# Side-chain chemistry at a minibinder interface with isoprenyl transferase

This site on a bacterial isoprenyl transferase poses a mixed chemical problem. A binder must cover nonpolar side chains, find hydrogen-bond partners for exposed backbone, and accommodate nearby charges of both signs.

Target sequence: MFSFLTKRSRSRKTREDGSQELDRERLPRHVAIIMDGNGRWARSRGLPRLAGHRAGVESLRDIVRACVDWGIGILTVYAFSTENWKRPHEEVEGLMNLLVEYLRRELAELRREGVQVRAIGRLEGLPRQAREELERARKETAANKRLILNLALNYGGRSELVDACRRIATLVARGELDPGEIDEEVINNFLYTAGLPDPDLLIRPSGEMRVSNFLLWQLAYTEFWVTDIYWPDFRREDLRRALLDYQQRERRFGGLKI

Starting binder, 87 residues: MTEELRKELEELLKLAEEVIGVEEVDLQEKVDLAGAIRRKLAKEFLKGSSKYAGKIWKIIFSMSPNTVDEQLEAFRDLLKKILKENS

Folding the sequences together gives this model.
Amino acid sequence: MFSFLTKRSRSRKTREDGSQELDRERLPRHVAIIMDGNGRWARSRGLPRLAGHRAGVESLRDIVRACVDWGIGILTVYAFSTENWKRPHEEVEGLMNLLVEYLRRELAELRREGVQVRAIGRLEGLPRQAREELERARKETAANKRLILNLALNYGGRSELVDACRRIATLVARGELDPGEIDEEVINNFLYTAGLPDPDLLIRPSGEMRVSNFLLWQLAYTEFWVTDIYWPDFRREDLRRALLDYQQRERRFGGLKI
Amino acid sequence: MTEELRKELEELLKLAEEVIGVEEVDLQEKVDLAGAIRRKLAKEFLKGSSKYAGKIWKIIFSMSPNTVDEQLEAFRDLLKKILKENS
Repeated sequence: MFSFLTKRSRSRKTREDGSQELDRERLPRHVAIIMDGNGRWARSRGLPRLAGHRAGVESLRDIVRACVDWGIGILTVYAFSTENWKRPHEEVEGLMNLLVEYLRRELAELRREGVQVRAIGRLEGLPRQAREELERARKETAANKRLILNLALNYGGRSELVDACRRIATLVARGELDPGEIDEEVINNFLYTAGLPDPDLLIRPSGEMRVSNFLLWQLAYTEFWVTDIYWPDFRREDLRRALLDYQQRERRFGGLKI
Repeated sequence: MTEELRKELEELLKLAEEVIGVEEVDLQEKVDLAGAIRRKLAKEFLKGSSKYAGKIWKIIFSMSPNTVDEQLEAFRDLLKKILKENS
């Protein structure tokens, strides 16, 4: 018997059908995206890496609007990892400048569209200008309720767990928390994502199969969607494809009822 | 362990053994299977103090450096262990 899995086709209801529409009642509440492929996108076009990162900002603008339009509750994007400090200084500086530029240019529209801006990670390690713009965006959008845009900056899943463990251990050492009370809920409350539900869907562009130290604790129950498209080419129609696939995943493997 | 759960884990193990290292299997299909196993093990064994929780978390935390085939191999080995120890 040949592979059972390879005979199961996700393309049974193809887009050429033209009749598939998003079911607004069955959208994921929380979508997470690893914004990868900017460098390869630029290289394939003979452009500097920073041009790829700039093009990736335009994709973010489009996807944020699509999330608002469709009623996605939370969008978490992996914008700058703890490992990205290893890149050339000029690229890191350029990325930080793009973040500041994005926040300055987009804040008025984000406010109007009902987007709440948040950030997670070791934010104190960011350049002062980036920290100031993030804090301004956070304060000016705090009352918005249509979409939480959660920017993971200087973020690593392992460092998040280290930070949570240290805070928990400090409370235990001070007698403010009983070690026997530490469970998954306690851990959740000390993560950067405390108060947010776990992602329902993770999107990984650029053909990468790894999670790249992103939301390691939170992804335990998450559906993953991968695509060969580089992030600068990823647009709302691509997100629509991911969401349609998500809606058709009635636990395809658990749903076999075997 | 219930008979229903045993059958589900056996099916997942069979699927894993069919796809590991097979180039003809699409990347998304391997990702979907690894995810199905991850979510099933998480739902059944992470809550409470299951003796498998540590191994499940180790595999999850290893997803950062590991390919999907390496993830599937680790899940396959854990499924075998669970099924053997609870036969």

Binder helix 2 lies against the target strand spanning Glu223 to Val226, while helix 3 meets target Leu216, Trp217 and Ala220. All structures and binding effects described here are computed rather than measured. Each variant carries substitutions in the current lead, initially the starting binder, and is compared with it.

## Helix 1 and the face of helix 2

Glu11Ile and Lys14Phe alter helix 1, where the glutamate grazes target Leu256 and the lysine has no lasting contact. The variant's predicted grip on the target loosens. Phe14 rests against target Leu5 and binder Leu12 reaches target Ile258, but these added nonpolar contacts do not explain the decline.

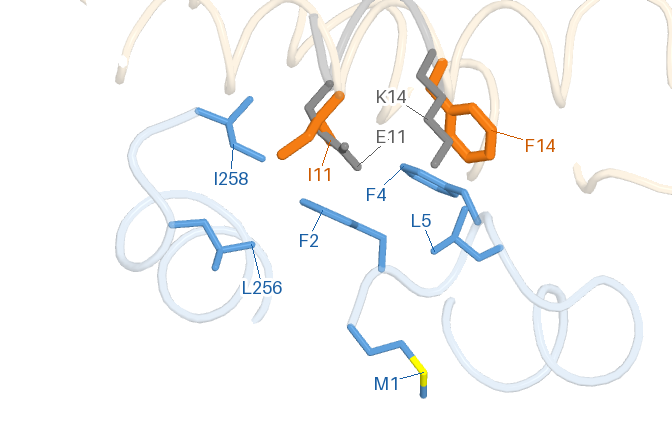
Glu11Ile and Lys14Phe near target Phe2, Leu5 and Leu256, with old side chains gray, new ones orange and target residues blue. Dashes in these pictures mark polar contacts in a single prediction; the text follows the consensus of the predictions, so the two can differ.

Val25Ala changes a loop residue with no steady partner, while Leu33Phe and Ala42Gly replace side chains lying against target Phe253 and Tyr221, respectively. Computed scoring places the variant far below the current lead. No reliable bound arrangement emerges. Glycine may destabilize helix 2, or phenylalanine may crowd its neighbors.

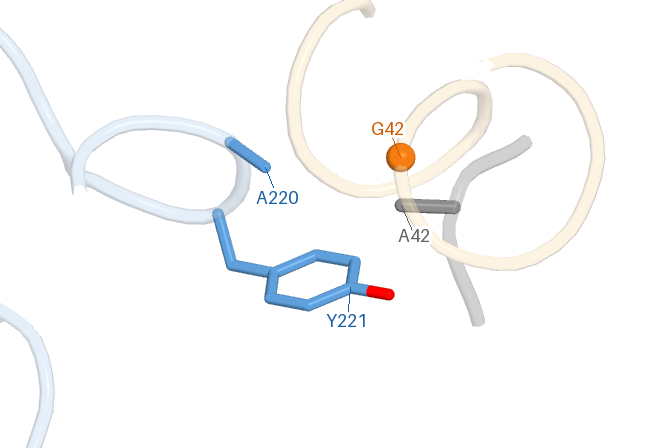
Ala42Gly beside target Ala220 and Tyr221.

Ala36Tyr enlarges a contact with target Phe253, and Arg38Pro replaces an arginine that hydrogen-bonds to the backbone of target Ala220 and Thr222. This variant is predicted to be a much weaker binder. Its placement is uncertain, but proline is a plausible cause, since it cannot donate those bonds and tends to break helices. The tyrosine may also contribute.

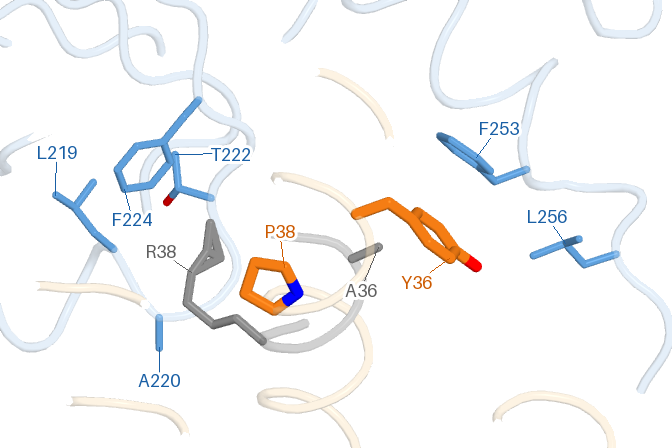
Arg38Pro and Ala36Tyr with target Ala220, Thr222, Phe224 and Phe253.

Leu27Gly and Gln71Ser shorten a leucine resting on target Val226 and a glutamine skimming target Met209. In silico, the pair should lower affinity sharply. The complex cannot be modelled with confidence, perhaps because glycine removes packing and makes the start of helix 2 more flexible.

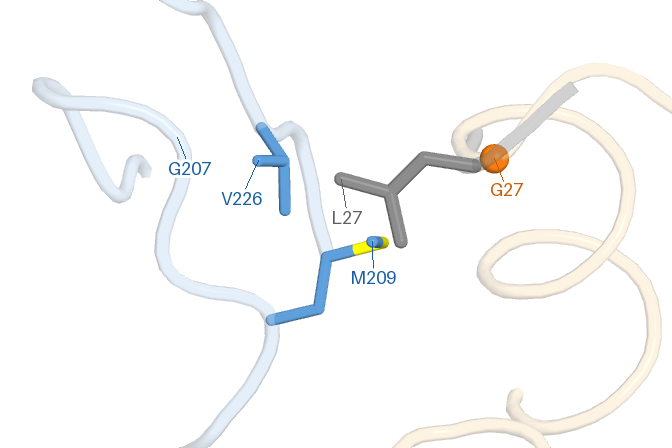
Leu27Gly near target Gly207, Met209 and Val226.

## The end of helix 3 and the central contacts

Val19Ile, Ser64Ala and Thr67Asp come together. The valine brushes target Leu5, the serine hydrogen-bonds to the backbone of target Asn213, and the threonine has no regular partner. Grafting them onto the current lead improves its predicted grip, and all three are carried forward. Ile19 meets target Phe4, and Ala64 forms a backbone-to-backbone hydrogen bond with target Ser212. Asp67 bonds to the backbone of target Met209, despite the like charge of adjacent Glu208. A closer fit along this target loop may explain the gain, although no substitution is isolated.

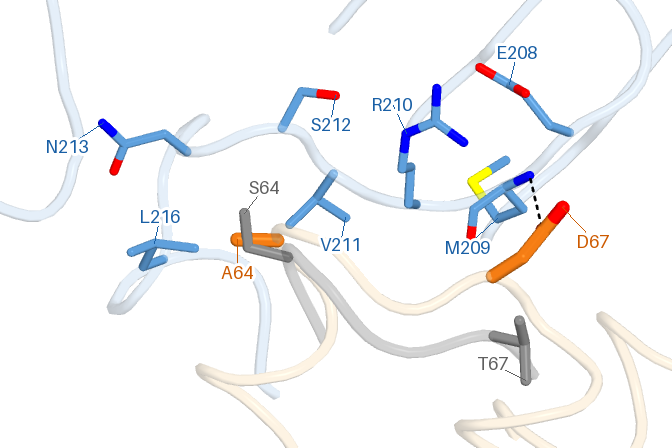
Ser64Ala and Thr67Asp along the target loop from Glu208 to Asn213.

Asp32Ile replaces the salt-bridge partner of target Arg249 and Arg252, and Trp57Asp replaces a ring covering target Trp217 and Ala220. The modelled grip loosens greatly. No dependable complex results, plausibly because a nonpolar group now faces charges while a charge faces a nonpolar patch.

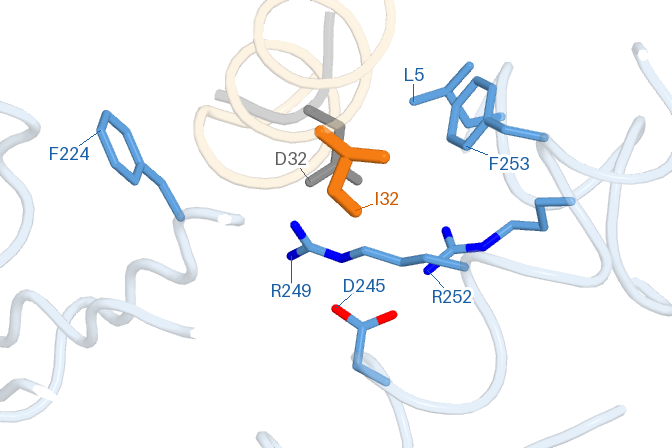
Asp32Ile among target Asp245, Arg249, Arg252 and Phe253.

Leu27Ile reshapes a contact with target Gly207 and Val226. It comes with Leu46Ile, at a glancing contact with target Glu184 and Tyr221, and Lys84Glu, at a position without steady contact. Scoring puts predicted binding far below that of the current lead. The binding geometry is unresolved, so contacts offer no explanation, though a β-branched side chain may fit position 27 poorly.

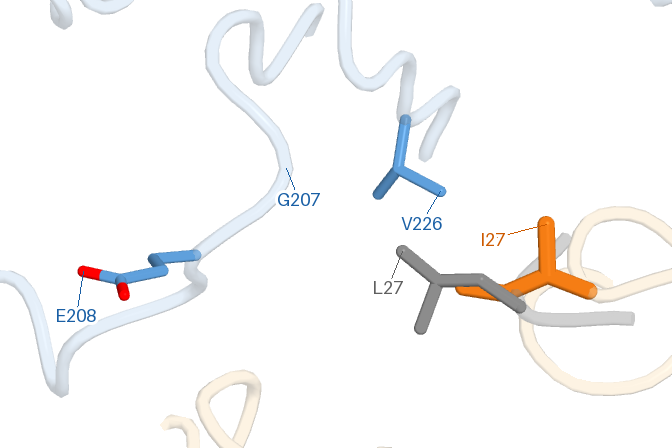
Leu27Ile beside target Gly207, Glu208 and Val226.

Pro65Asp and Asn66Gln change residues that lightly touch target Arg210, the asparagine also grazing target Met209. The variant is predicted to be a stronger binder and becomes the current lead. Asp65 forms a salt bridge with target Arg158, while Gln66 keeps the same marginal contacts. The charge pair may help, as may releasing the backbone from proline's constraint.

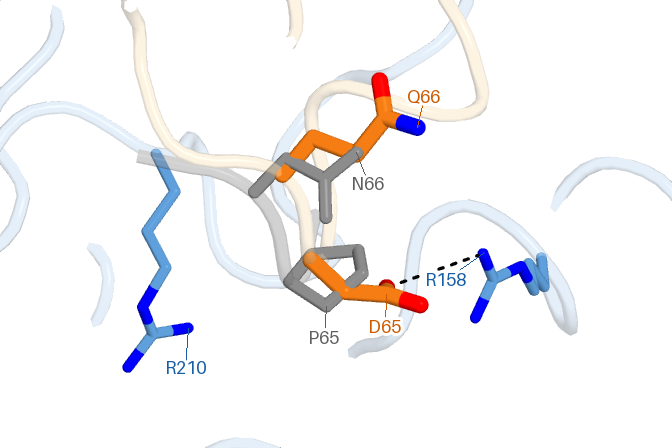
Pro65Asp and Asn66Gln with target Arg158 and Arg210.

Ala64Ile enlarges the residue bonded to target Ser212, while Glu18Asp and Gln71Glu alter faint contacts with the target's amino terminus and Met209, respectively. In silico, the combination should lower affinity. Ile64 presses against target Arg158, Asn213 and Leu216, but the Ser212 bond and the salt bridge from binder Asp65 disappear. The added bulk probably disturbs the close approach to this loop.

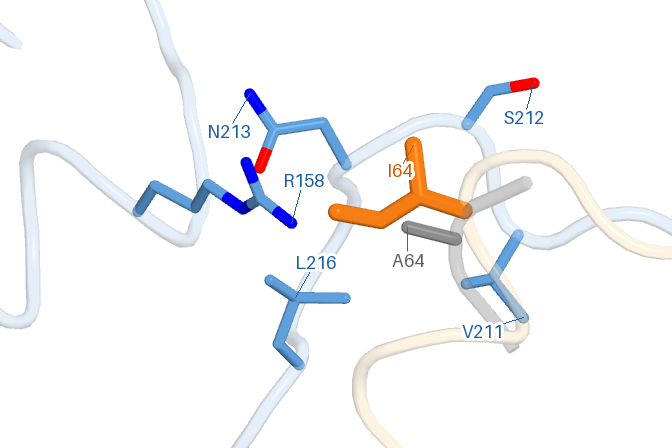
Ala64Ile amid target Arg158, Ser212, Asn213 and Leu216.

## The charged flank of helix 2 and its surroundings

Asp26Tyr, Asp32Leu and Asp67Tyr remove three carboxylates. The first barely reaches target Ser9, the second pairs with target Arg249 and Arg252, and the third now only skims target Met209. The variant's computed grip loosens. Tyr26 engages target Thr6, Lys7 and Arg10, and Tyr67 engages target Glu208 and Arg210. However, Leu32 cannot form salt bridges, and binder Gln28 loses its bond to the backbone of target Phe224. These losses seem to outweigh the added packing.

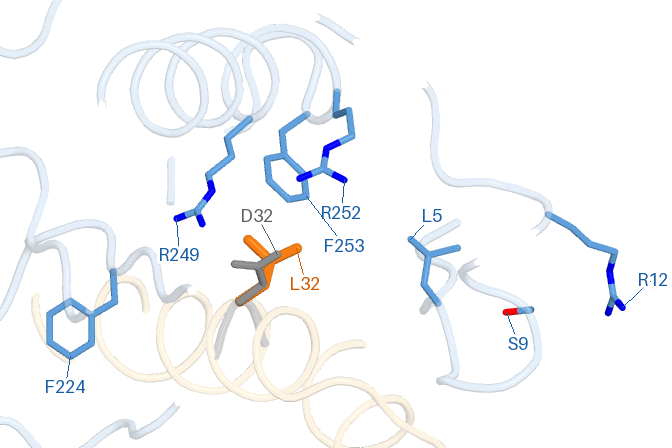
Asp32Leu facing target Arg249, Arg252 and Phe253.

Glu11Arg replaces a contact with target Leu256, and Ala36Arg one with target Phe253 and Ile258. Computed scoring places the variant about level with the current lead, which is retained. Arg11 has no steady partner, while Arg36 still lies against target Phe253, perhaps through its aliphatic stem. The salt bridge from binder Asp65 also disappears, which cautions against treating it as essential.

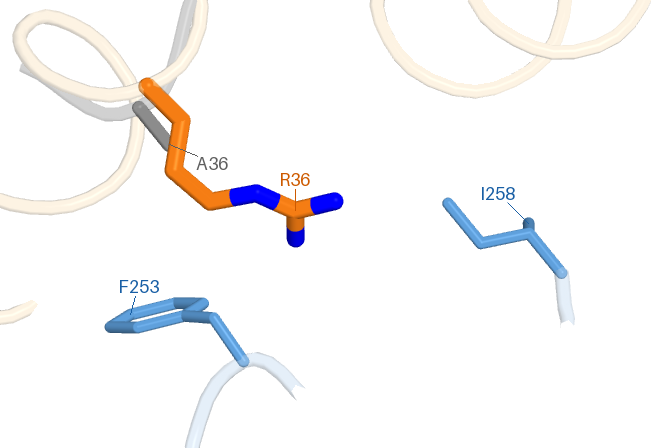
Ala36Arg beside target Phe253 and Ile258.

Glu18Ile, Val31Ile and Ala64Arg alter, in turn, a faint contact with target Met1 and Phe2, packing against target Met209, Phe224 and Val226, and the backbone partner of target Ser212. The variant is expected to be a far weaker binder. Ile18 meets target Phe4, Ile31 keeps the valine's partners, and Arg64 retains the backbone bond while pairing with target Glu83. Yet Arg64 also approaches the like-charged target Arg158, which loses its bridge to binder Asp65, and binder Leu27 and Gln28 shed some packing. Crowding and repulsion are plausible causes.

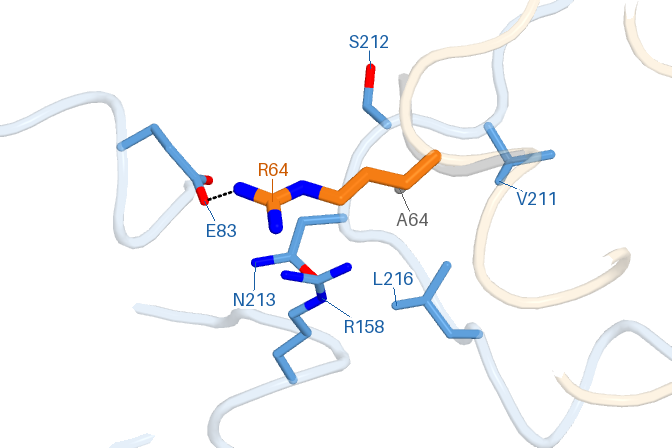
Ala64Arg with target Glu83, Arg158, Ser212 and Asn213.

Glu29Asp shortens a side chain touching target Leu5, and Met63Ala trims one lying against target Val211 and Phe224. In silico, the pair should reduce affinity. Asp29 adds a hydrogen bond to target Ser9 and a salt bridge to target Arg12, whereas Ala63 hardly reaches the target. Binder positions 63 and 64 both lose their backbone bonds, suggesting that methionine helps seat this segment.

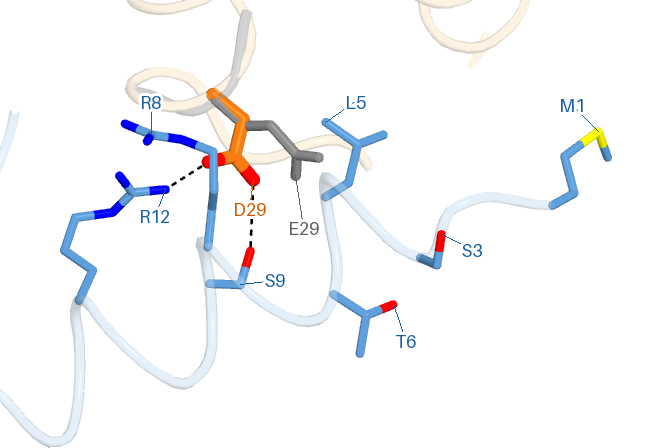
Glu29Asp near target Leu5, Ser9 and Arg12.

Asp32Glu lengthens the partner of target Arg249 and Arg252, Arg38Phe replaces a donor to the backbone of target Leu219, Ala220 and Thr222, and Trp57Asn replaces the ring on target Trp217 and Ala220. Grafting these onto the current lead greatly loosens its predicted grip. No trustworthy pose remains. Lost hydrogen bonding and aromatic burial are likelier causes than the longer acid.

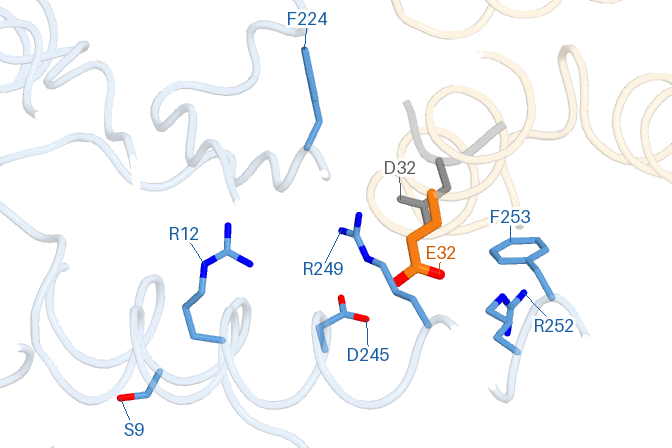
Asp32Glu with target Arg12, Arg249 and Arg252.

Asp32Glu recurs at the same arginine pair, now with Val25Glu, at a loop position without steady contact, and Ala36Leu, facing target Phe253 and Ile258. The predicted grip neither tightens nor loosens appreciably, and the lead stands. Glu32 keeps both salt bridges and adds one to target Arg12, though it lies near target Asp245. Glu25 stays free, Leu36 retains target Phe253, and binder Gln28 trades its bond to target Phe224 for one to Arg249. Gains and losses may cancel.

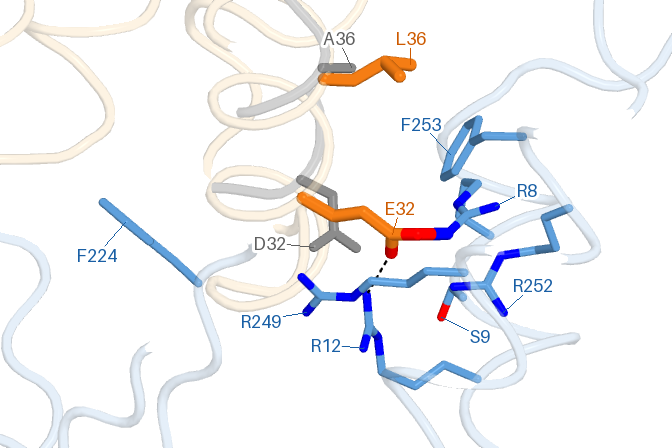
Asp32Glu and Ala36Leu among target Arg12, Arg249, Arg252 and Phe253.

Glu29Met replaces the contact with target Leu5, and Lys47Ser changes a loop residue lacking a stable partner. Adding both to the current lead leaves its modelled grip essentially unchanged, and neither is kept. Met29 spreads across target Leu5, Arg8 and Ser9, and Ser47 grazes target Glu184. Such peripheral packing appears to add little.

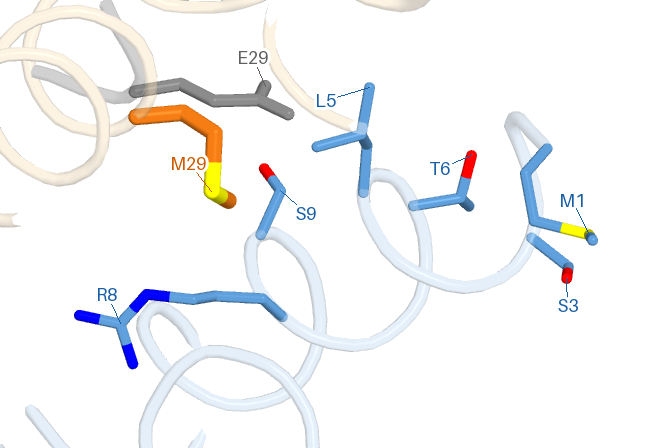
Glu29Met against target Leu5, Arg8 and Ser9.

## The assembled interface

The best design carries Val19Ile, Ser64Ala, Pro65Asp, Asn66Gln and Thr67Asp. It is predicted to bind far better than the starting binder, with a confidently modelled interface.

Final sequence: MTEELRKELEELLKLAEEIIGVEEVDLQEKVDLAGAIRRKLAKEFLKGSSKYAGKIWKIIFSMADQDVDEQLEAFRDLLKKILKENS

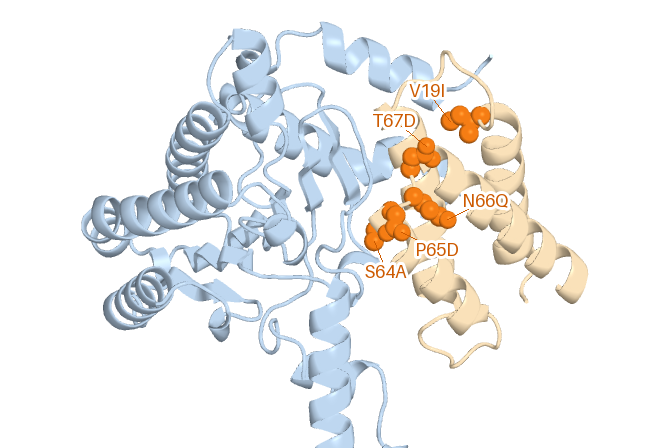
The final complex, with the target pale blue, the binder pale orange and the substituted side chains as orange spheres.

The predictions favor a binder that combines backbone recognition with fitted nonpolar packing. Binder Gln28, Arg38 and Arg39 hydrogen-bond to the backbone in and beside the target strand, while Leu27, Val31, Trp57, Phe61 and Met63 supply nonpolar cover. An acid suits binder position 32, opposite target Arg249 and Arg252. A small residue suits position 64, followed by an aspartate within reach of target Arg158. Binder positions 29 and 36 appear more permissive.

Because the substitutions come in groups, these preferences remain inferences. The predictions argue against bulk at position 64, nonpolar residues at 32, truncation at 57 or 63, replacement of Leu27 or Arg38, and new glycine or proline in helix 2. They favor preserving these central contacts over adding new ones at the target's amino terminus.